Substitutions in a minibinder against a bacterial integron gene cassette protein

The target is a bacterial integron gene cassette protein.

Target sequence: MRVILRNPHADDGRDFQYSLTVGREYEVLGLCIDSFRLLNDKDEPILYDTCCFEVSDAAEPEFWVSHDSEEGERYAHPAEWSRPGYFEDWHDGVPAVVACFWRDLERLYPWTAAERRTRRCT

Starting binder: MKSAEELGLMAVKILAKHYKKGGDKSIESIVEKLGAFIARSWAKAGIKPKLAIKRFEKFIKRLEKSGEVSPEVIESLKEIYEYLKEKYGQ

Predicted complex (target, then binder):
Amino acid sequence: MRVILRNPHADDGRDFQYSLTVGREYEVLGLCIDSFRLLNDKDEPILYDTCCFEVSDAAEPEFWVSHDSEEGERYAHPAEWSRPGYFEDWHDGVPAVVACFWRDLERLYPWTAAERRTRRCT
Amino acid sequence: MKSAEELGLMAVKILAKHYKKGGDKSIESIVEKLGAFIARSWAKAGIKPKLAIKRFEKFIKRLEKSGEVSPEVIESLKEIYEYLKEKYGQ
Repeated sequence: MRVILRNPHADDGRDFQYSLTVGREYEVLGLCIDSFRLLNDKDEPILYDTCCFEVSDAAEPEFWVSHDSEEGERYAHPAEWSRPGYFEDWHDGVPAVVACFWRDLERLYPWTAAERRTRRCT
Repeated sequence: MKSAEELGLMAVKILAKHYKKGGDKSIESIVEKLGAFIARSWAKAGIKPKLAIKRFEKFIKRLEKSGEVSPEVIESLKEIYEYLKEKYGQ
């Protein structure tokens, strides 16, 4: 699944221009209610409001595991990332989680991994 | 289920709407209601409040550093953090 940032000014008062680029395409790493989890321009896996994007490829990865909360709120991520607290551990810098995230990203999202590798080399 | 990131972004949305409308309600009332809702969400999920409050503080610090929200929203998030710490952090 791929999306393009069209309006960086979210209805929730966030300005996405600090971490994303208008007109740039991003792979969706997962769905969290009304948010896309994206690898931002600083290489951080952050939630962004879906209303700010145009969907350029609506096909969801086959490896996503999805579930609904009791309130009917949808979550969809790779199974490896679906445990409670996974991304909180990532932001805390837990070495095993950070290492697993990057290894899984290269395996599951090779387009993003290659694009970021190219960016770092230039 | 309800991470500090998810609950924090919900709070940002509510706070941003409040400041956009010129604040027809007391900010102290909104801070208290949001803090209580966040605490109930953690209790419903069986999440330990001490760890969750620490993760909420870290979320606020990341959000402040990013520059993507206004200083007044950040200050109100810090007030929610202080409410949570005072009432549930012991």

All structures and binding effects described here came from computational prediction, not from laboratory measurement.

Step 1 combined E5D, L9A and V12L, and the prediction suggested far poorer binding. In the binder's first helix, Glu5 had formed a salt bridge with target Arg37, and both it and Leu9 had rested against target Leu47. Val12 only grazed the target. The variant could not be placed reliably, perhaps because the shorter side chains at 5 and 9 no longer reached their partners.

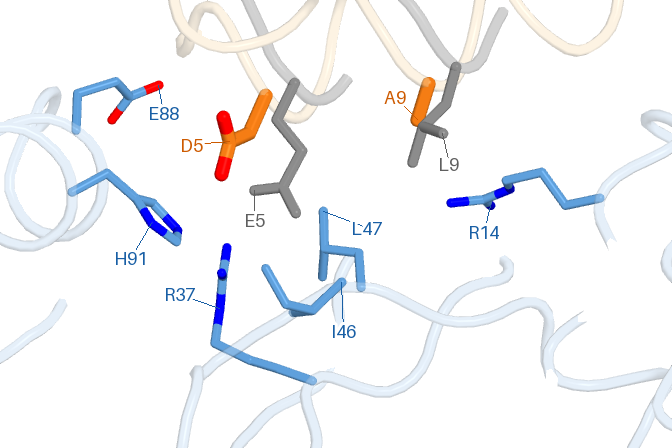
E5D and L9A near target Arg14, Arg37 and Leu47, with old side chains gray, new ones orange and target residues blue. Here and below, any dashes link polar atoms that lie close in one sampled model; the description keeps to bonds found in a majority of the models.

Step 2 tried E5I, R55Q and E68Y, and predicted affinity worsened sharply. Binder Glu5 had paired with target Arg37, Arg55 in the third helix with target Glu88, Asp89 and Asp92, and loop residue Glu68 with target Arg14. No dependable complex emerged, plausibly because all three charges vanished together.

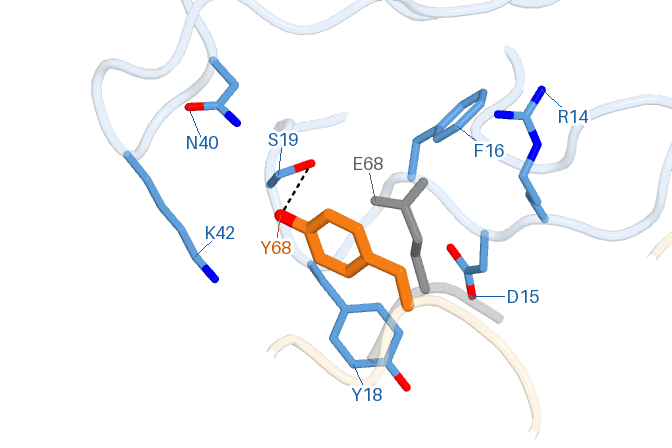
E68Y near target Arg14, Asp15, Phe16, Tyr18 and Ser19.

Step 3, with G8L and V12A, came out lower in predicted affinity than the working design. Binder position 8 had no lasting target contact as glycine or leucine. Ala12 still brushed target Asp12 but no longer Arg14, and binder Arg62 left target His91. New contacts appeared elsewhere, so the cause was unclear.

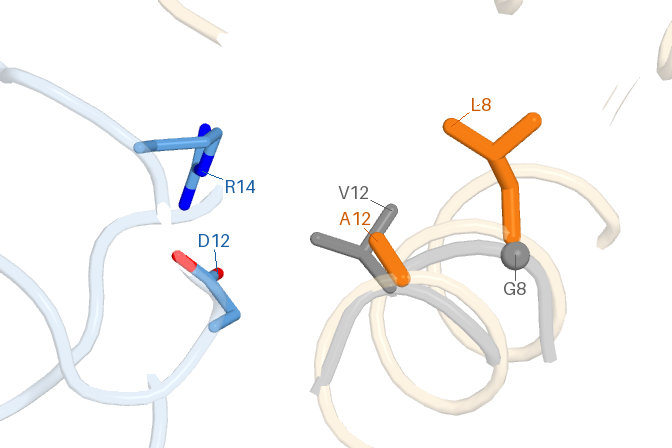
V12A and G8L with target Asp12 and Arg14.

In step 4, predicted binding strength with K2P, A16G and R62F seemed lower. Proline removed binder Lys2's salt bridge to target Glu73, Gly16 only skimmed the target, and Phe62 lay against target Glu44 and Ile46 instead of His91. Binder Glu5 and Glu6 also lost hydrogen bonds, and Glu68 its salt bridge. The aromatic contact apparently did not repay these polar losses.

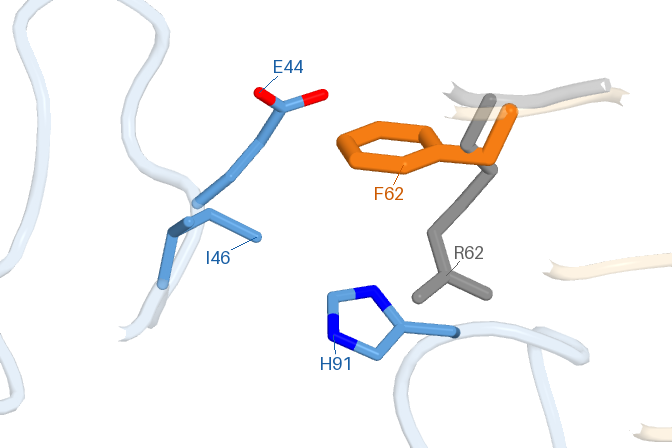
R62F with target Glu44, Ile46 and His91.

Modelling K13N, A16P and R62T in step 5 suggested much poorer binding. Binder Lys13 and Ala16 had faced target Asp12, and Arg62 had met target His91. The model found no convincing arrangement. Proline may have disrupted the first helix, though it was not tested alone.

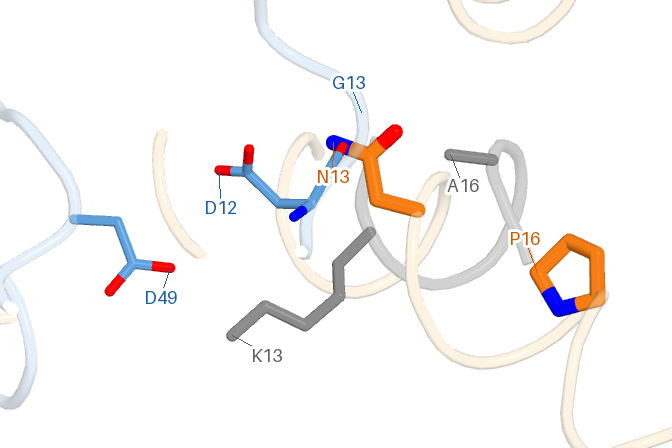
K13N and A16P laid onto the earlier design's pose, near target Asp12, Gly13 and Asp49.

Step 6 introduced A4I, A16G and F59R, and predicted affinity improved. Binder Ala4 had made a backbone hydrogen bond to target Glu88, whereas Ile4 leaned against that residue. Gly16 stayed peripheral and Arg59 found no steady partner. Binder Lys17 and Glu68 gained contacts with target Asp12 and Tyr18, respectively, while some polar links disappeared, including Glu68's salt bridge. Isoleucine's larger surface may have helped, but the credit could not be separated. All three substitutions entered the working design.

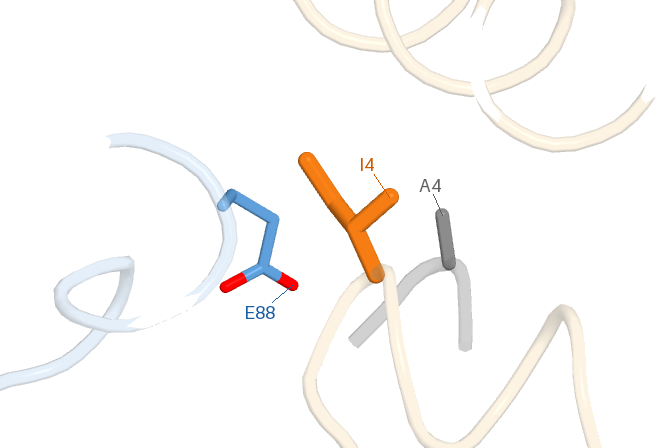
A4I beside target Glu88.

Step 7, with K2R and K13E, was far lower in predicted affinity and gave no trustworthy complex. Binder Lys2 had paired with target Glu73, a role arginine could plausibly fill. Binder Lys13, although close to target Arg14, now bridged to target Asp34 and Asp49. Placing glutamate among those acids was the likelier problem.

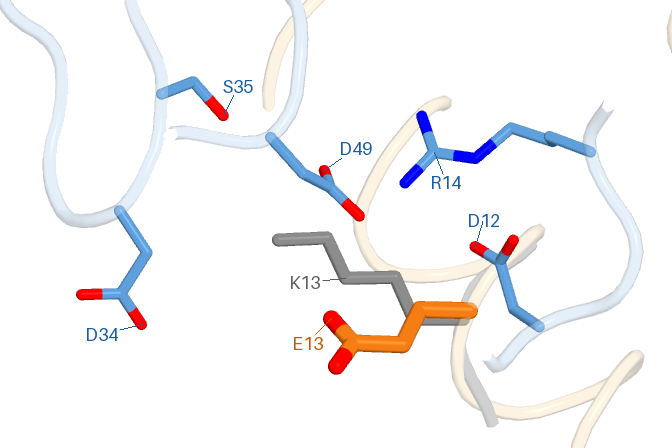
K13E near target Asp12, Arg14, Asp34 and Asp49.

In step 8, binding with R40E and E79K was predicted to be stronger, and both were kept. These positions, in the binder's second and fourth helices, had no steady target contact before or after. The contacts did not explain the gain.

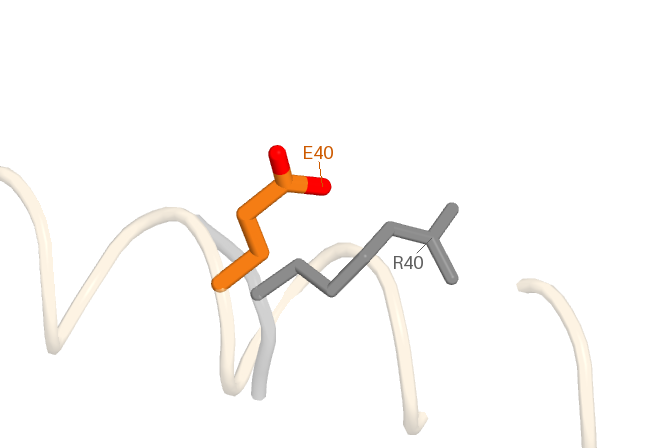
R40E, with no target residue close enough to draw.

The calculation for step 9, S3R and R62L, suggested poorer binding. Binder Ser3 had grazed target Glu88 and Arg62 had touched target His91, but neither replacement held a contact. Binder Lys2 also lost its bridge to target Glu73, and Ile4 a backbone hydrogen bond to target Glu88, hinting that the N-terminus had shifted.

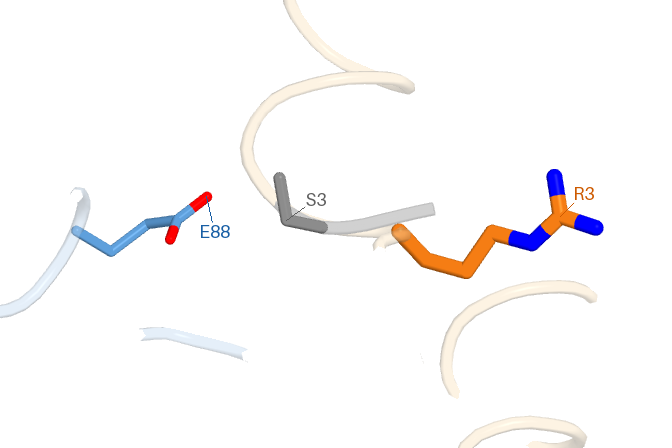
S3R near target Glu88.

Step 10 tested I4N and L9F, and predicted affinity worsened. Binder Asn4 retained isoleucine's contacts with target Glu88, and Phe9 added target Ser35 to leucine's contact with Leu47. However, binder Glu6 lost its hydrogen bond to target Tyr75. The bulkier ring may have nudged the helix, or asparagine may have suited it less well.

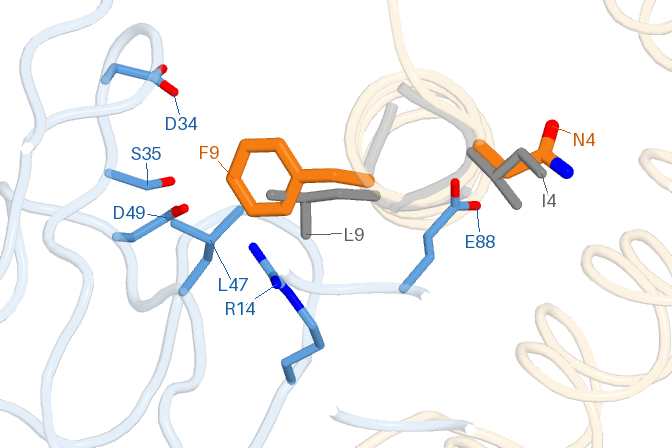
L9F and I4N with target Ser35, Leu47 and Glu88.

Step 11, with K20L, A43E and S70P, came out higher in predicted affinity. Binder Leu20 gave up lysine's hydrogen bond to the backbone of target Asp11 but stayed against Asp12, while binder Lys17 gained a salt bridge to Asp11. Position 43 remained out of steady contact. In the binder loop, Pro70 settled against target Gly13 and Arg14, where serine had held nothing, and Glu68 gained contact with target Phe16 and a hydrogen bond to the Ser19 backbone. Proline may have stiffened that loop in a useful shape. All three were carried forward.

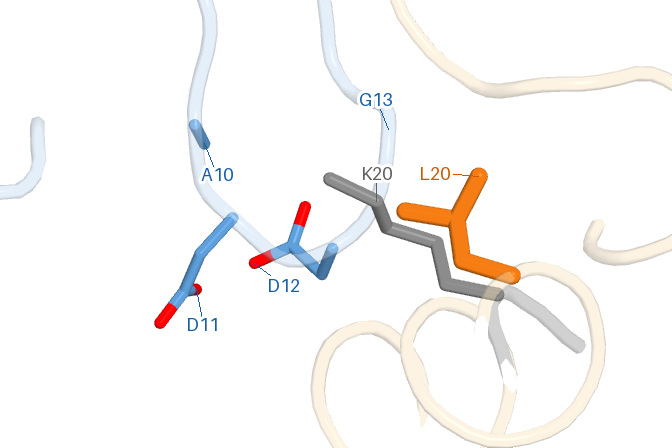
K20L near target Asp11, Asp12 and Gly13.

In step 12, predicted binding strength with E6D, G16V and L20F seemed far lower, and the binder's placement became uncertain. Binder Glu6 had lain against target Cys32 and Tyr75, hydrogen bonding to the latter, while Gly16 and Leu20 faced target Asp12. Shortening the first and enlarging the other two may have unseated the helix.

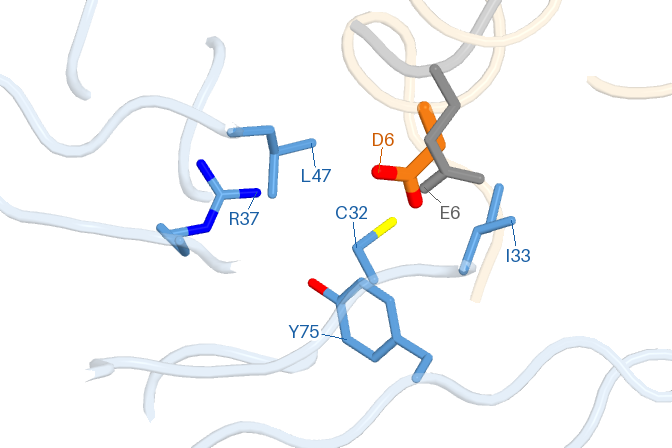
E6D near target Cys32, Ile33 and Tyr75.

Modelling M1Y, S3E and E6D in step 13 suggested poorer binding. Binder Asp6 kept the hydrogen bond to target Tyr75 but lost glutamate's packing against it and Cys32. Tyr1 met target Pro84, whereas methionine had brushed Tyr75, and Glu3 lost serine's light contact with target Glu88. Binder Arg59 gained a bridge to Glu88 as Ile4 lost its hydrogen bond there. Since a complex still formed in the model, E6D alone probably did not explain step 12.

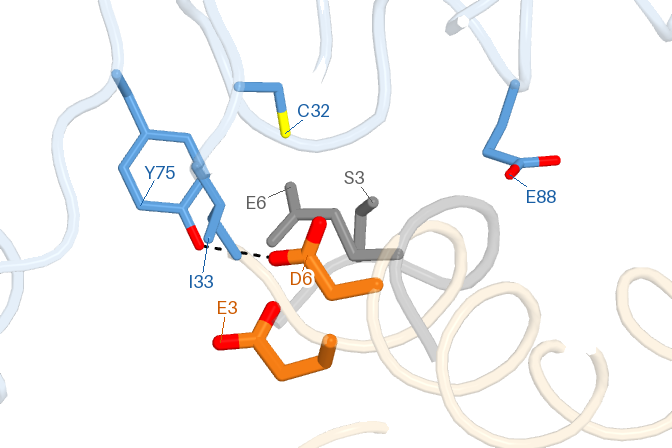
E6D and S3E with target Cys32, Tyr75 and Glu88.

Step 14 paired V12D with E68K, and predicted affinity fell steeply, leaving no credible binding arrangement. Binder Val12 had rested on target Arg14. Binder Glu68 had fitted along target Asp15, Phe16 and Tyr18 and hydrogen bonded to Ser19. Lysine probably could not replace that hydrogen bond acceptor, and Asp12 put a charge where a nonpolar contact had been.

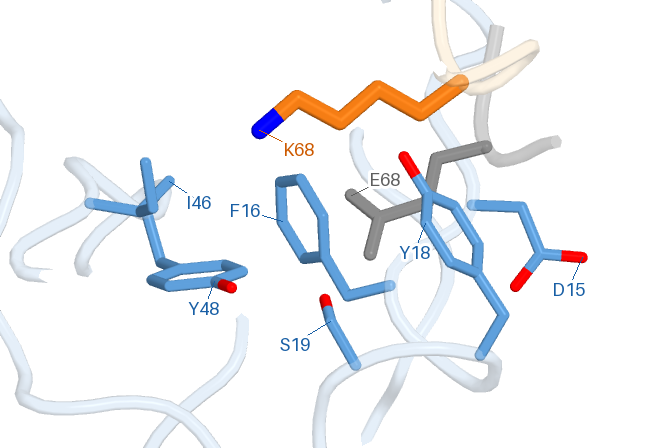
E68K near target Asp15, Phe16, Tyr18 and Ser19.

Step 15, with K2R, I4T and R55H, was lower in predicted affinity. Binder Arg2 preserved the bridge to target Glu73, which supported suspecting K13E in step 7. Thr4 kept the backbone hydrogen bond to target Glu88 but lost the packing. His55 made a hydrogen bond to target Asp92 in place of arginine's bridges to Asp89 and Asp92. Shorter and mostly neutral, histidine seemed a poorer match for this acidic helix.

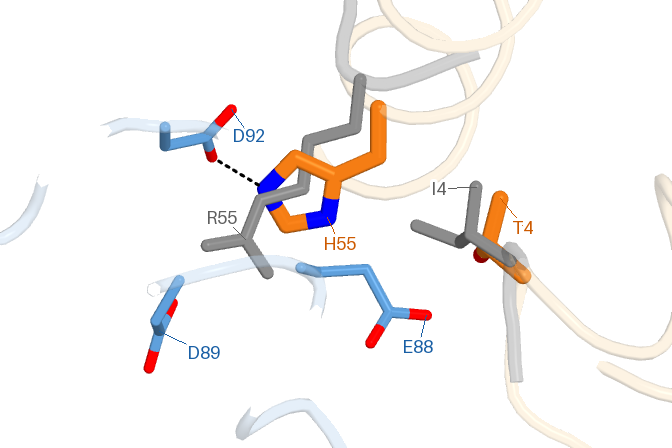
R55H and I4T with target Glu88, Asp89 and Asp92.

In step 16, binding with E5Q, L20H and E68M was predicted to be weaker. Binder Gln5 stayed by target Glu88 but lost the Arg37 bridge and the Leu47 contact. His20 added target Gly13 to its contact with Asp12. Met68 retained a backbone hydrogen bond to target Asp15 and still lay against Phe16 and Tyr18, but lost the hydrogen bonds to Ser19. Both glutamates seemed to offer more than their bulk.

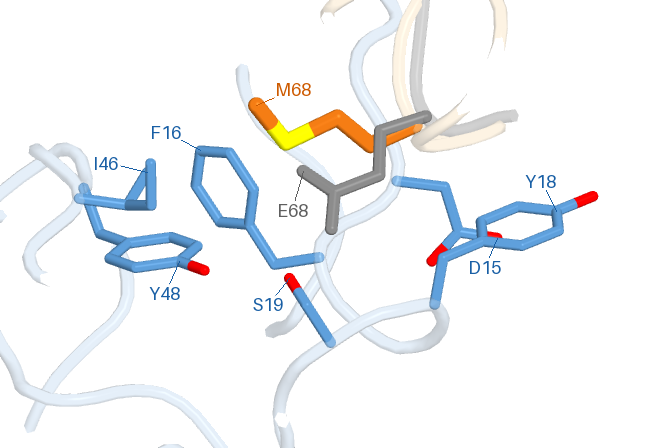
E68M with target Asp15, Phe16, Tyr18 and Ser19.

The best design overall came from step 11 and carried A4I, A16G, K20L, R40E, A43E, F59R, S70P and E79K. It was predicted to bind far better than the start, with a confidently modelled interface.

Final binder: MKSIEELGLMAVKILGKHYLKGGDKSIESIVEKLGAFIAESWEKAGIKPKLAIKRFEKRIKRLEKSGEVPPEVIESLKKIYEYLKEKYGQ

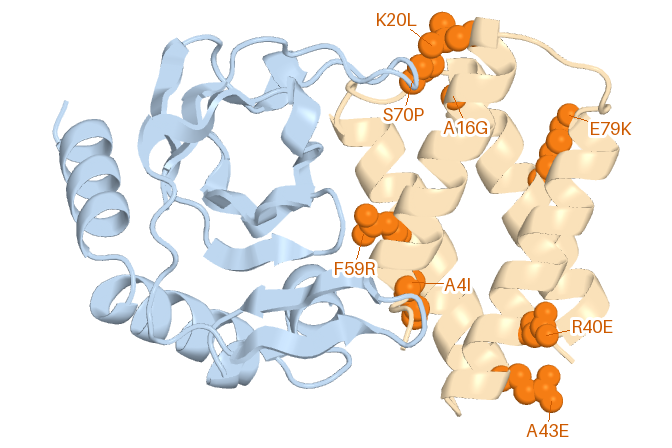
The final complex, with the target pale blue, the binder pale orange and side chains that differ from the start as orange spheres.

The predictions favored matching charges patch by patch, although every substitution was tested in combination. On the binder, that meant a positive residue at 2 for target Glu73, lysines at 13 and 17 for Asp49 and Asp11, and Arg55 for Asp89 and Asp92. Full-length glutamates were favored at 5 for target Arg37 and Leu47, at 6 for Cys32 and Tyr75, and at 68 for the stretch from Asp15 to Ser19.

Around these, the predictions favored moderate nonpolar side chains on the binder: Ile4 against target Glu88, Leu9 against Leu47, Leu20 against Asp12, and Val12, Val69 and Pro70 around Arg14. They also favored keeping binder Arg62 by target His91 and position 16 small. The changes to avoid, on this evidence, were shortening or neutralizing the key charged residues, reversing the charge at 13 or 68, and putting proline or extra bulk at 16.